Single-residue changes in a nanobody designed against a Micrococcales peroxiredoxin

The starting design was a 121-residue nanobody (VHH) set against a patch of short helix, strand and loop on a thioredoxin-dependent peroxiredoxin from Micrococcales. All structures and binding outcomes described here were computed, and none was measured. Residues are numbered sequentially along each chain, not by an antibody scheme.

Target sequence: MTRLAAGDLAPALSLDGTDGPVDLAALAGRRVVIYFFPKAFSPVCTDQVCSYRDELPAITAADALVYGVSPDPLDELSRFANQFDLGHALLSDPDATTAQRWGAWGPKTVNGQAMVGLLRSTFVVGPDGTVESADYEVDGRTDAAARLAGLSAR

Starting nanobody sequence: QVQLVESGGGLVQPGGSLRLSCAASGFTFSDYSMTWVRQAPGKGPEWIATILDSGTIYYADSTKGRFTISRDNAKNTLYLQMTSLKPEDTALYYCARLPGYDRRDRGRIYRGPGTQVTVSS

Here is the predicted structure of the unmutated complex.
Amino acid sequence: MTRLAAGDLAPALSLDGTDGPVDLAALAGRRVVIYFFPKAFSPVCTDQVCSYRDELPAITAADALVYGVSPDPLDELSRFANQFDLGHALLSDPDATTAQRWGAWGPKTVNGQAMVGLLRSTFVVGPDGTVESADYEVDGRTDAAARLAGLSAR
Amino acid sequence: QVQLVESGGGLVQPGGSLRLSCAASGFTFSDYSMTWVRQAPGKGPEWIATILDSGTIYYADSTKGRFTISRDNAKNTLYLQMTSLKPEDTALYYCARLPGYDRRDRGRIYRGPGTQVTVSS
Repeated sequence: MTRLAAGDLAPALSLDGTDGPVDLAALAGRRVVIYFFPKAFSPVCTDQVCSYRDELPAITAADALVYGVSPDPLDELSRFANQFDLGHALLSDPDATTAQRWGAWGPKTVNGQAMVGLLRSTFVVGPDGTVESADYEVDGRTDAAARLAGLSAR
Repeated sequence: QVQLVESGGGLVQPGGSLRLSCAASGFTFSDYSMTWVRQAPGKGPEWIATILDSGTIYYADSTKGRFTISRDNAKNTLYLQMTSLKPEDTALYYCARLPGYDRRDRGRIYRGPGTQVTVSS
């Protein structure tokens, strides 16, 4: 899978979401933060979505939208979003086809075991549909703050 | 209730022109950015053009120079003027309202059912 770099045209993203379907093509004109996370309710993913919830007012003030994407089924993502009172939508990518298209799928080590799976990755897509940043080694606990810092430097 | 209804599609010969309309109701039209997207059978959605609430316009490269997006806020209507149509422009065309800045929108996208454009001899 080819990793994205700044300046690349963002690949297609059209997924069911907790607040209805989302199509990245329909969001052109707006800056969009898209973060891929492996599994709802896991500790690191929970910290990540709650950090985005807590930073959402500032990210919104910086004129950006936020979407989280995971392989979880939509009903699980809806329970996750409701339990933690998220203010942004979560999108379901159950066969990880979108993650693979975005290069957010590849070799990783989990508990000392080599495997292939979803890479915790965050992208910023600009209003013109191009990738402004791509981070394939995201720390879930600091991701939201890092995105806000990058948006504020603009 | 947010409603978007597209019209103006139909069968047209290559090289022809069509003007699509998107009638909006259930929200303050002038407060929202609007977009046109098309989807051909068996393909993913393709962005065409966006017009912001500010009036700023963005076009996809594939249709730049042939398609023109505009809006009439007094009539709550979004338009897409298409010229020099080609068979590869055959698709379902739909308009969508981009999410507002209100937290209660939660990034929600509203779209219409679409209008079919078929470019064929």

The nanobody used its framework as well as its three complementarity-determining regions (CDRs). Its T35, V37, W47, L98, P99 and I109 surrounded the target's helical A25, A26 and L27, while T50, L52 and Y58 of CDR2 lay along the loop that follows, at target A28 and G29. Framework P45 and Y94 met target D23, and CDR3 stretched from target R30 and D63 across to Y67 and D19. Each variant made one change to the running best, which at first was this design.

The first variant, T50F, replaced a CDR2 threonine that rested against target A28 and hydrogen-bonded to its backbone. In the prediction, the mutant looked like a step backward. It could not be placed on the target with confidence, so its new contacts were unknown. Phenylalanine has no hydroxyl to offer the backbone, and its ring was probably too large for a position so close to the loop.

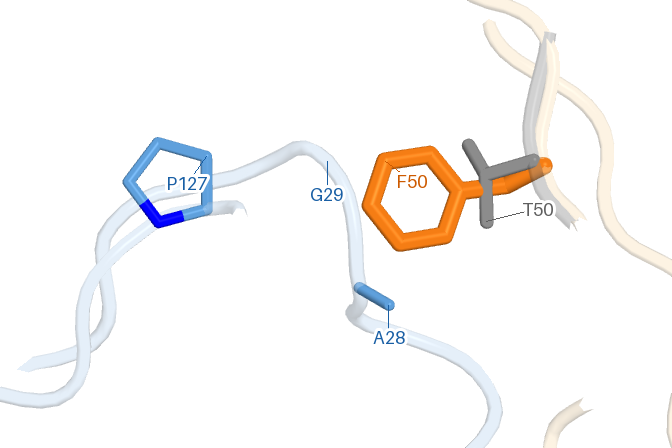
T50F overlaid on the earlier design's pose, with the old side chain in gray, the new one in orange and target A28, G29 and P127 in blue. Each close-up shows one of several predicted models, with close polar atoms joined by dashes; the text follows the consensus of the predictions, so the two can differ.

I109A shortened a CDR3 isoleucine that lay against target V22, A26 and L27. With this change, the nanobody ranked below the running best in predicted binding. No reliable pose emerged. Alanine presumably could not reach far enough to cover these nonpolar residues and shield them from water.

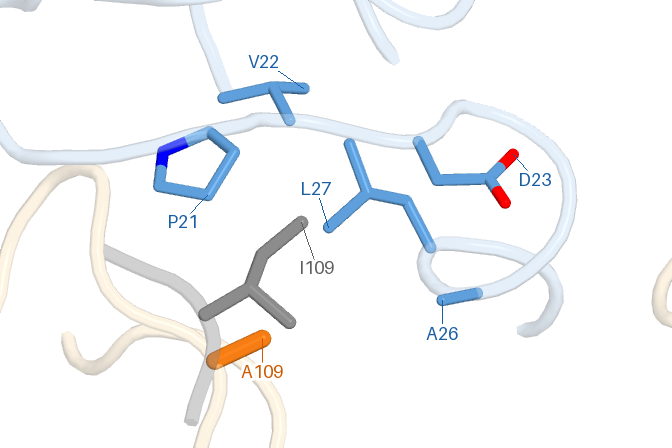
I109A with target P21, V22, D23, A26 and L27.

L52K put a lysine in place of the CDR2 leucine that touched target G29. The change improved predicted affinity and was carried into the running best. K52 hydrogen-bonded to the backbone of target G29 and formed a salt bridge with target D63, and elsewhere binder R106 gained a salt bridge with target D19. A long side chain ending in a positive charge probably suited this spot because it could engage a backbone carbonyl and a carboxylate, neither of which leucine can use.

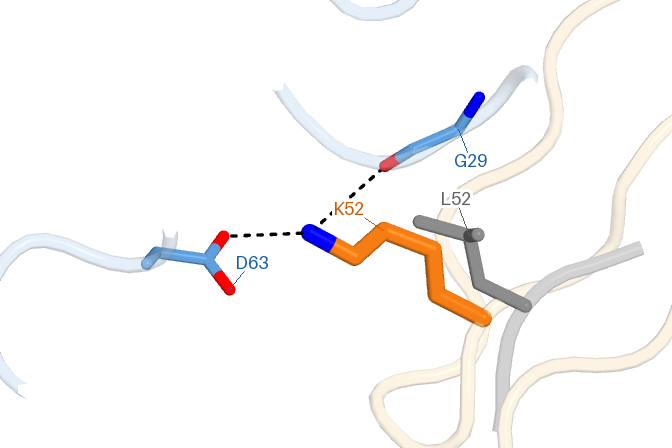
L52K with target G29 and D63.

Y101W enlarged a CDR3 tyrosine that contacted target R30, T60 and D63 and hydrogen-bonded to D63. The modeling suggested much looser binding than for the running best, and it gave no dependable arrangement of the two proteins. Aromatic character alone was apparently insufficient, perhaps because the wider indole did not fit or could not stand in for the tyrosine hydroxyl.

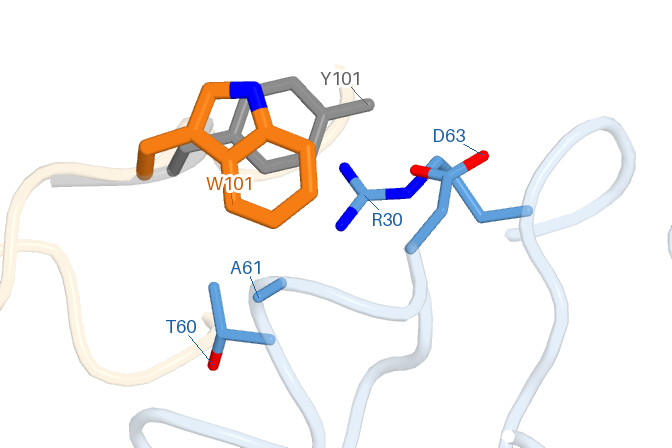
Y101W with target R30, T60, A61 and D63.

T50Q changed the threonine that, in the running best, touched target A28 and G29 and still bonded to the A28 backbone. This variant was predicted to bind far less strongly, and its position on the target was unresolved. Glutamine can form hydrogen bonds, but its polar group sits farther out than threonine's. Together with T50F, the result suggested that the position needed a short side chain.

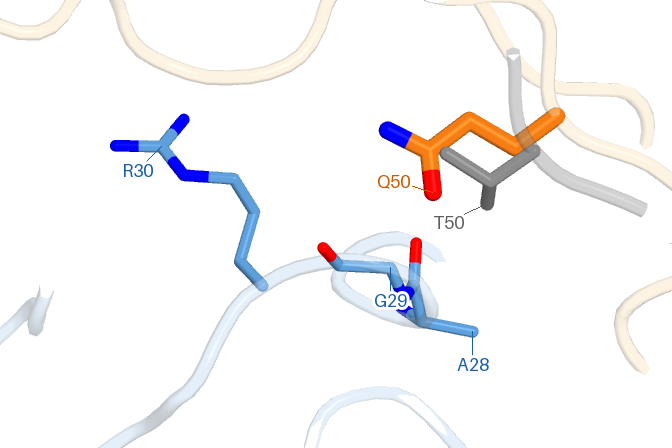
T50Q with target A28, G29 and R30.

I109E introduced an acid where the binder's isoleucine covered target V22, A26 and L27. The mutant looked like a large step backward in predicted binding, with no trustworthy pose. A carboxylate is costly to strip of water, and these residues offered it no compensating charge. That could explain why it fared even worse than alanine, which only removed nonpolar surface.

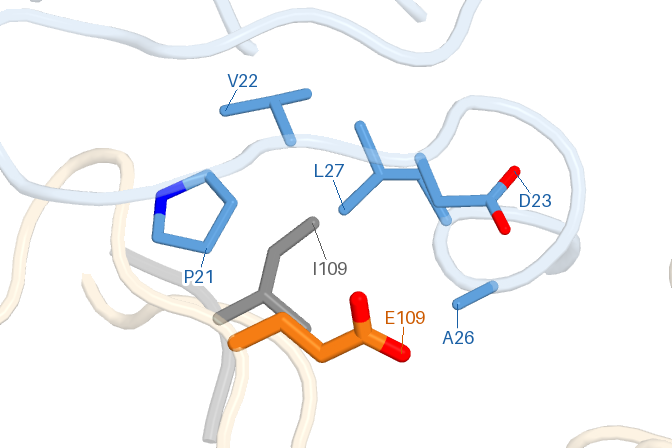
I109E with target P21, V22, D23, A26 and L27.

T35E replaced the CDR1 threonine that sat against target A26. With glutamate there, the nanobody was predicted to rank far below the running best. Its contacts could not be established, but either the added length or the charge might have been hard to accommodate against the target's small helical residues.

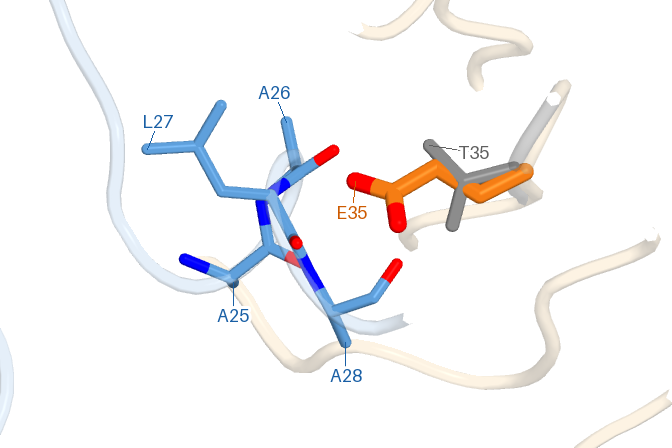
T35E overlaid on the earlier design's pose, with target A25, A26, L27 and A28.

G107D added a side chain to a CDR3 glycine whose backbone hydrogen-bonded to target Y67. The change greatly weakened predicted affinity and left the binding mode uncertain. Glycine lets a backbone approach closely and adopt angles that other residues resist, so aspartate may have crowded the site or distorted the loop. Repulsion from nearby target D19 could have added to the cost.

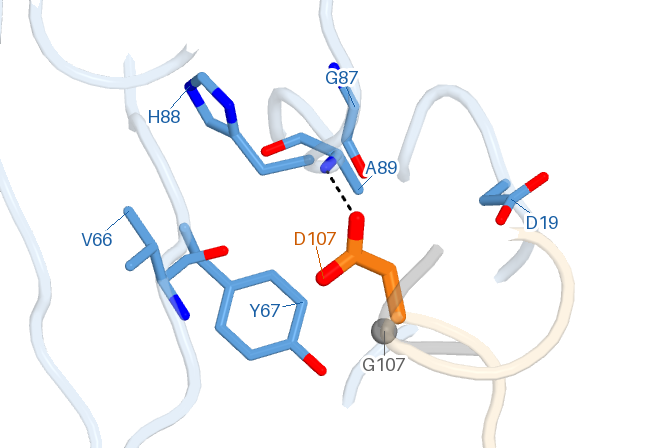
G107D with target D19, V66, Y67, G87, H88 and A89.

T35Q placed a neutral amide at the binder position where threonine met target A26. The variant was computed to bind far less strongly than the running best, again without a credible pose. Because glutamine is about the size of glutamate but uncharged, length was a more likely shared cause than charge.

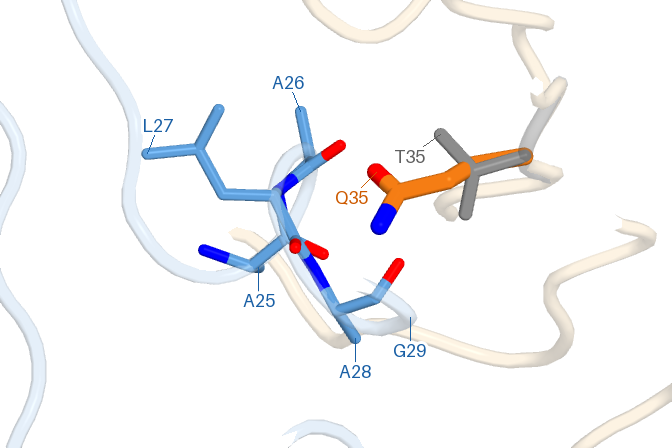
T35Q overlaid on the earlier design's pose, with target A25 through G29.

Y101D exchanged the tyrosine that lay against target R30, T60 and D63 for a short acid. The modeled mutant looked like a step backward. D101 retained contact only with target T60, the hydrogen bond to D63 was gone, and binder R103 lost a hydrogen bond to the backbone of target D85. Aspartate probably covered too little surface and was a poor neighbor for the acidic D63. Taken with Y101W, this pointed to a site that suited the size and shape of tyrosine.

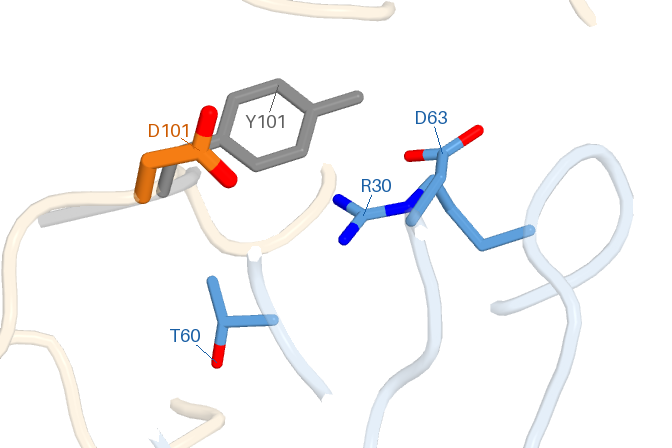
Y101D with target R30, T60 and D63.

R108F replaced a CDR3 arginine that only grazed target D19 in the running best. With this change, predicted binding ranked far lower, and no convincing complex was obtained. So slight a contact did not explain the size of the loss. The arginine had formed a salt bridge with D19 in the starting design, however, so its charge may have mattered, or it may have supported the shape of CDR3.

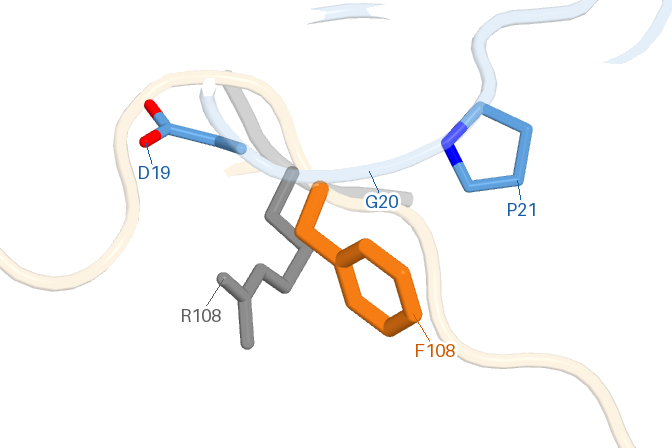
R108F with target D19, G20 and P21.

S33G removed the side chain of a CDR1 serine that had no consistent contact with the target. The change greatly improved predicted affinity and joined L52K in the running best. G33 made no lasting contact either, but binder K52 now rested against target G29, while binder R103 lost its hydrogen bond to the target D85 backbone. These small shifts did not account for so large a gain. Glycine may have given the neighboring loops room to settle.

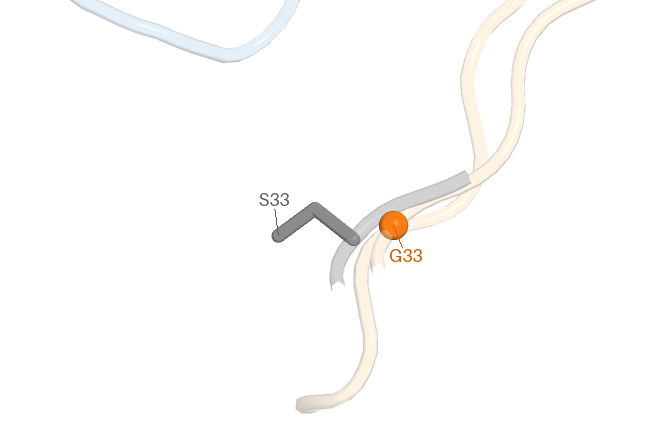
S33G, with no target residue close enough to be drawn.

D102N neutralized a CDR3 aspartate that likewise lacked a stable partner on the target. The modeled complex suggested looser binding than for the new running best. N102 did not engage the target either, so the contacts offered no explanation. One possibility was that the negative charge helped to organize the arginine-rich loop around it.

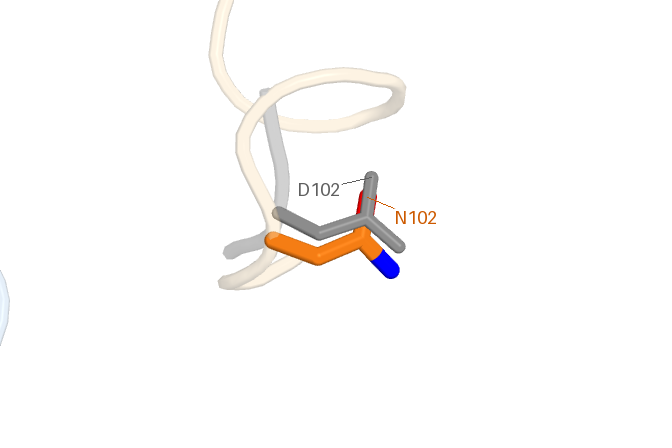
D102N, with no target residue near enough to be shown.

P99I changed a CDR3 proline that nestled against target L27 and L65 and hydrogen-bonded through its backbone to target R30. The variant was predicted to bind far less strongly than the running best and had no well-defined pose. Since isoleucine is also nonpolar, the loss probably reflected proline's compact shape or the restraint its ring places on the backbone.

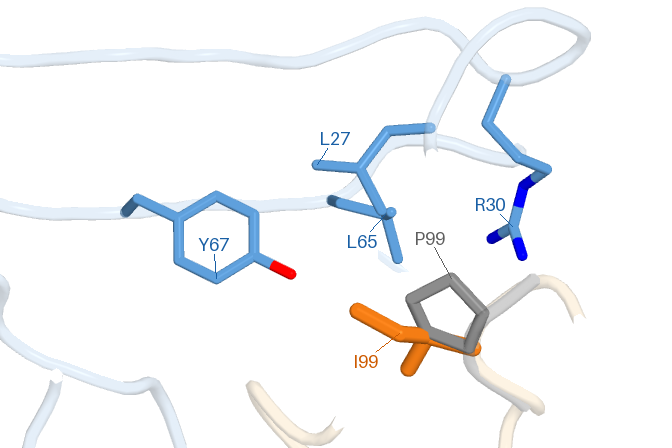
P99I with target L27, R30, L65 and Y67.

G100S gave a small polar side chain to a CDR3 glycine that only brushed target R30. In the prediction, the mutant looked like an improvement, and it became the running best, retaining L52K and S33G. S100 had no persistent target contact, but its neighbor Y101 gave up its contact with target R30 and its hydrogen bond to D63, lying instead against target L56 and L65 and bonding to the V66 backbone. Binder Y94 also lost its hydrogen bond to target D23. Serine may have favored a loop conformation that seated Y101 in more nonpolar surroundings.

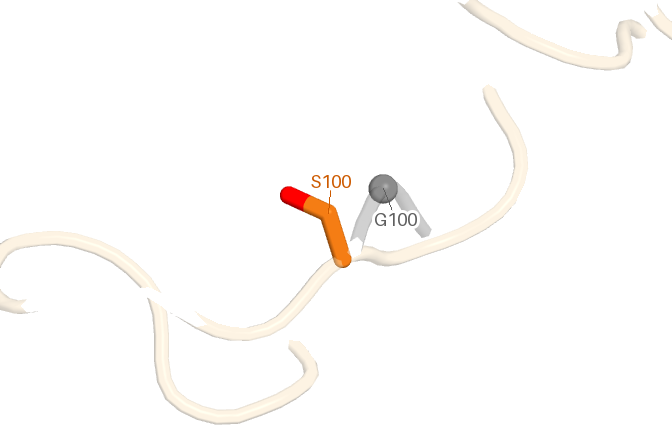
G100S, with no target residue close enough to be drawn.

G107A added a methyl group to the binder glycine whose backbone bonded to target Y67. With alanine, the nanobody was predicted to rank far below the running best. A107 kept the hydrogen bond and also pressed against Y67. Neighboring R106 gained a salt bridge with target D19 but lost its backbone hydrogen bond to that residue and its contact with target H88, and binder D105 no longer sat near the like charge of D19. Several of these shifts looked favorable, so the contacts explained the result only in part. As with G107D, a side chain here probably displaced the loop from its close fit.

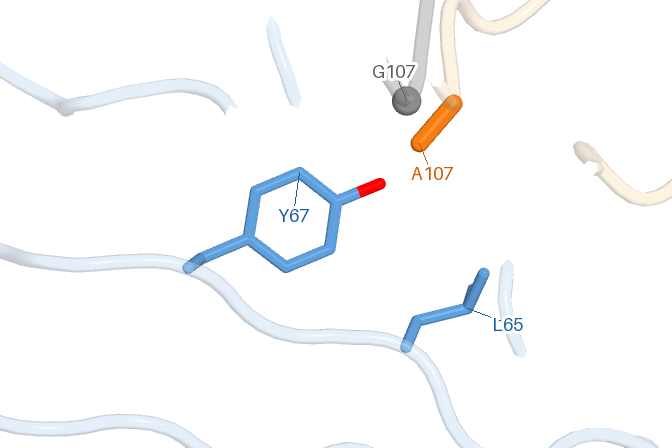
G107A with target L65 and Y67.

The best design overall combined S33G, L52K and G100S. It was predicted to bind far better than the starting design, and its interface was modeled with confidence.

Final nanobody sequence: QVQLVESGGGLVQPGGSLRLSCAASGFTFSDYGMTWVRQAPGKGPEWIATIKDSGTIYYADSTKGRFTISRDNAKNTLYLQMTSLKPEDTALYYCARLPSYDRRDRGRIYRGPGTQVTVSS

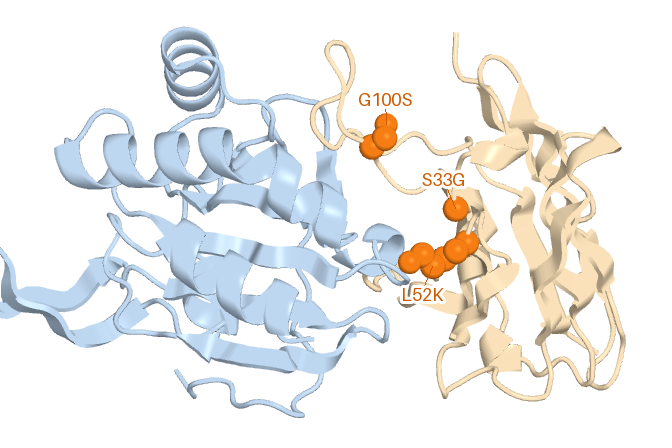
The whole final complex, with the target in pale blue, the binder in pale orange and the side chains that differ from the start as orange spheres.

Taken together, the predictions favored a close, largely nonpolar fit around the target's A25 to L27 helix, supplied by binder T35, V37, W47, L98, P99 and I109, although V37, W47 and L98 were never varied. Among the residues tried, the binder did best with short threonines at 35 and 50, proline at 99 and a bulky aliphatic side chain at 109. Around that core, the predictions favored lysine at 52 for target G29 and D63, tyrosine at 101 against target L56, T60 and L65, glycine at 107 beside target Y67, and arginine at 108 near target D19. They also favored binder G33, S100 and D102, which had no steady hold on the target and presumably acted through loop shape. The changes to avoid were longer side chains at 35 or 50, a small or charged residue at 109, a side chain at 107, and the tested replacements of P99, Y101, D102 and R108.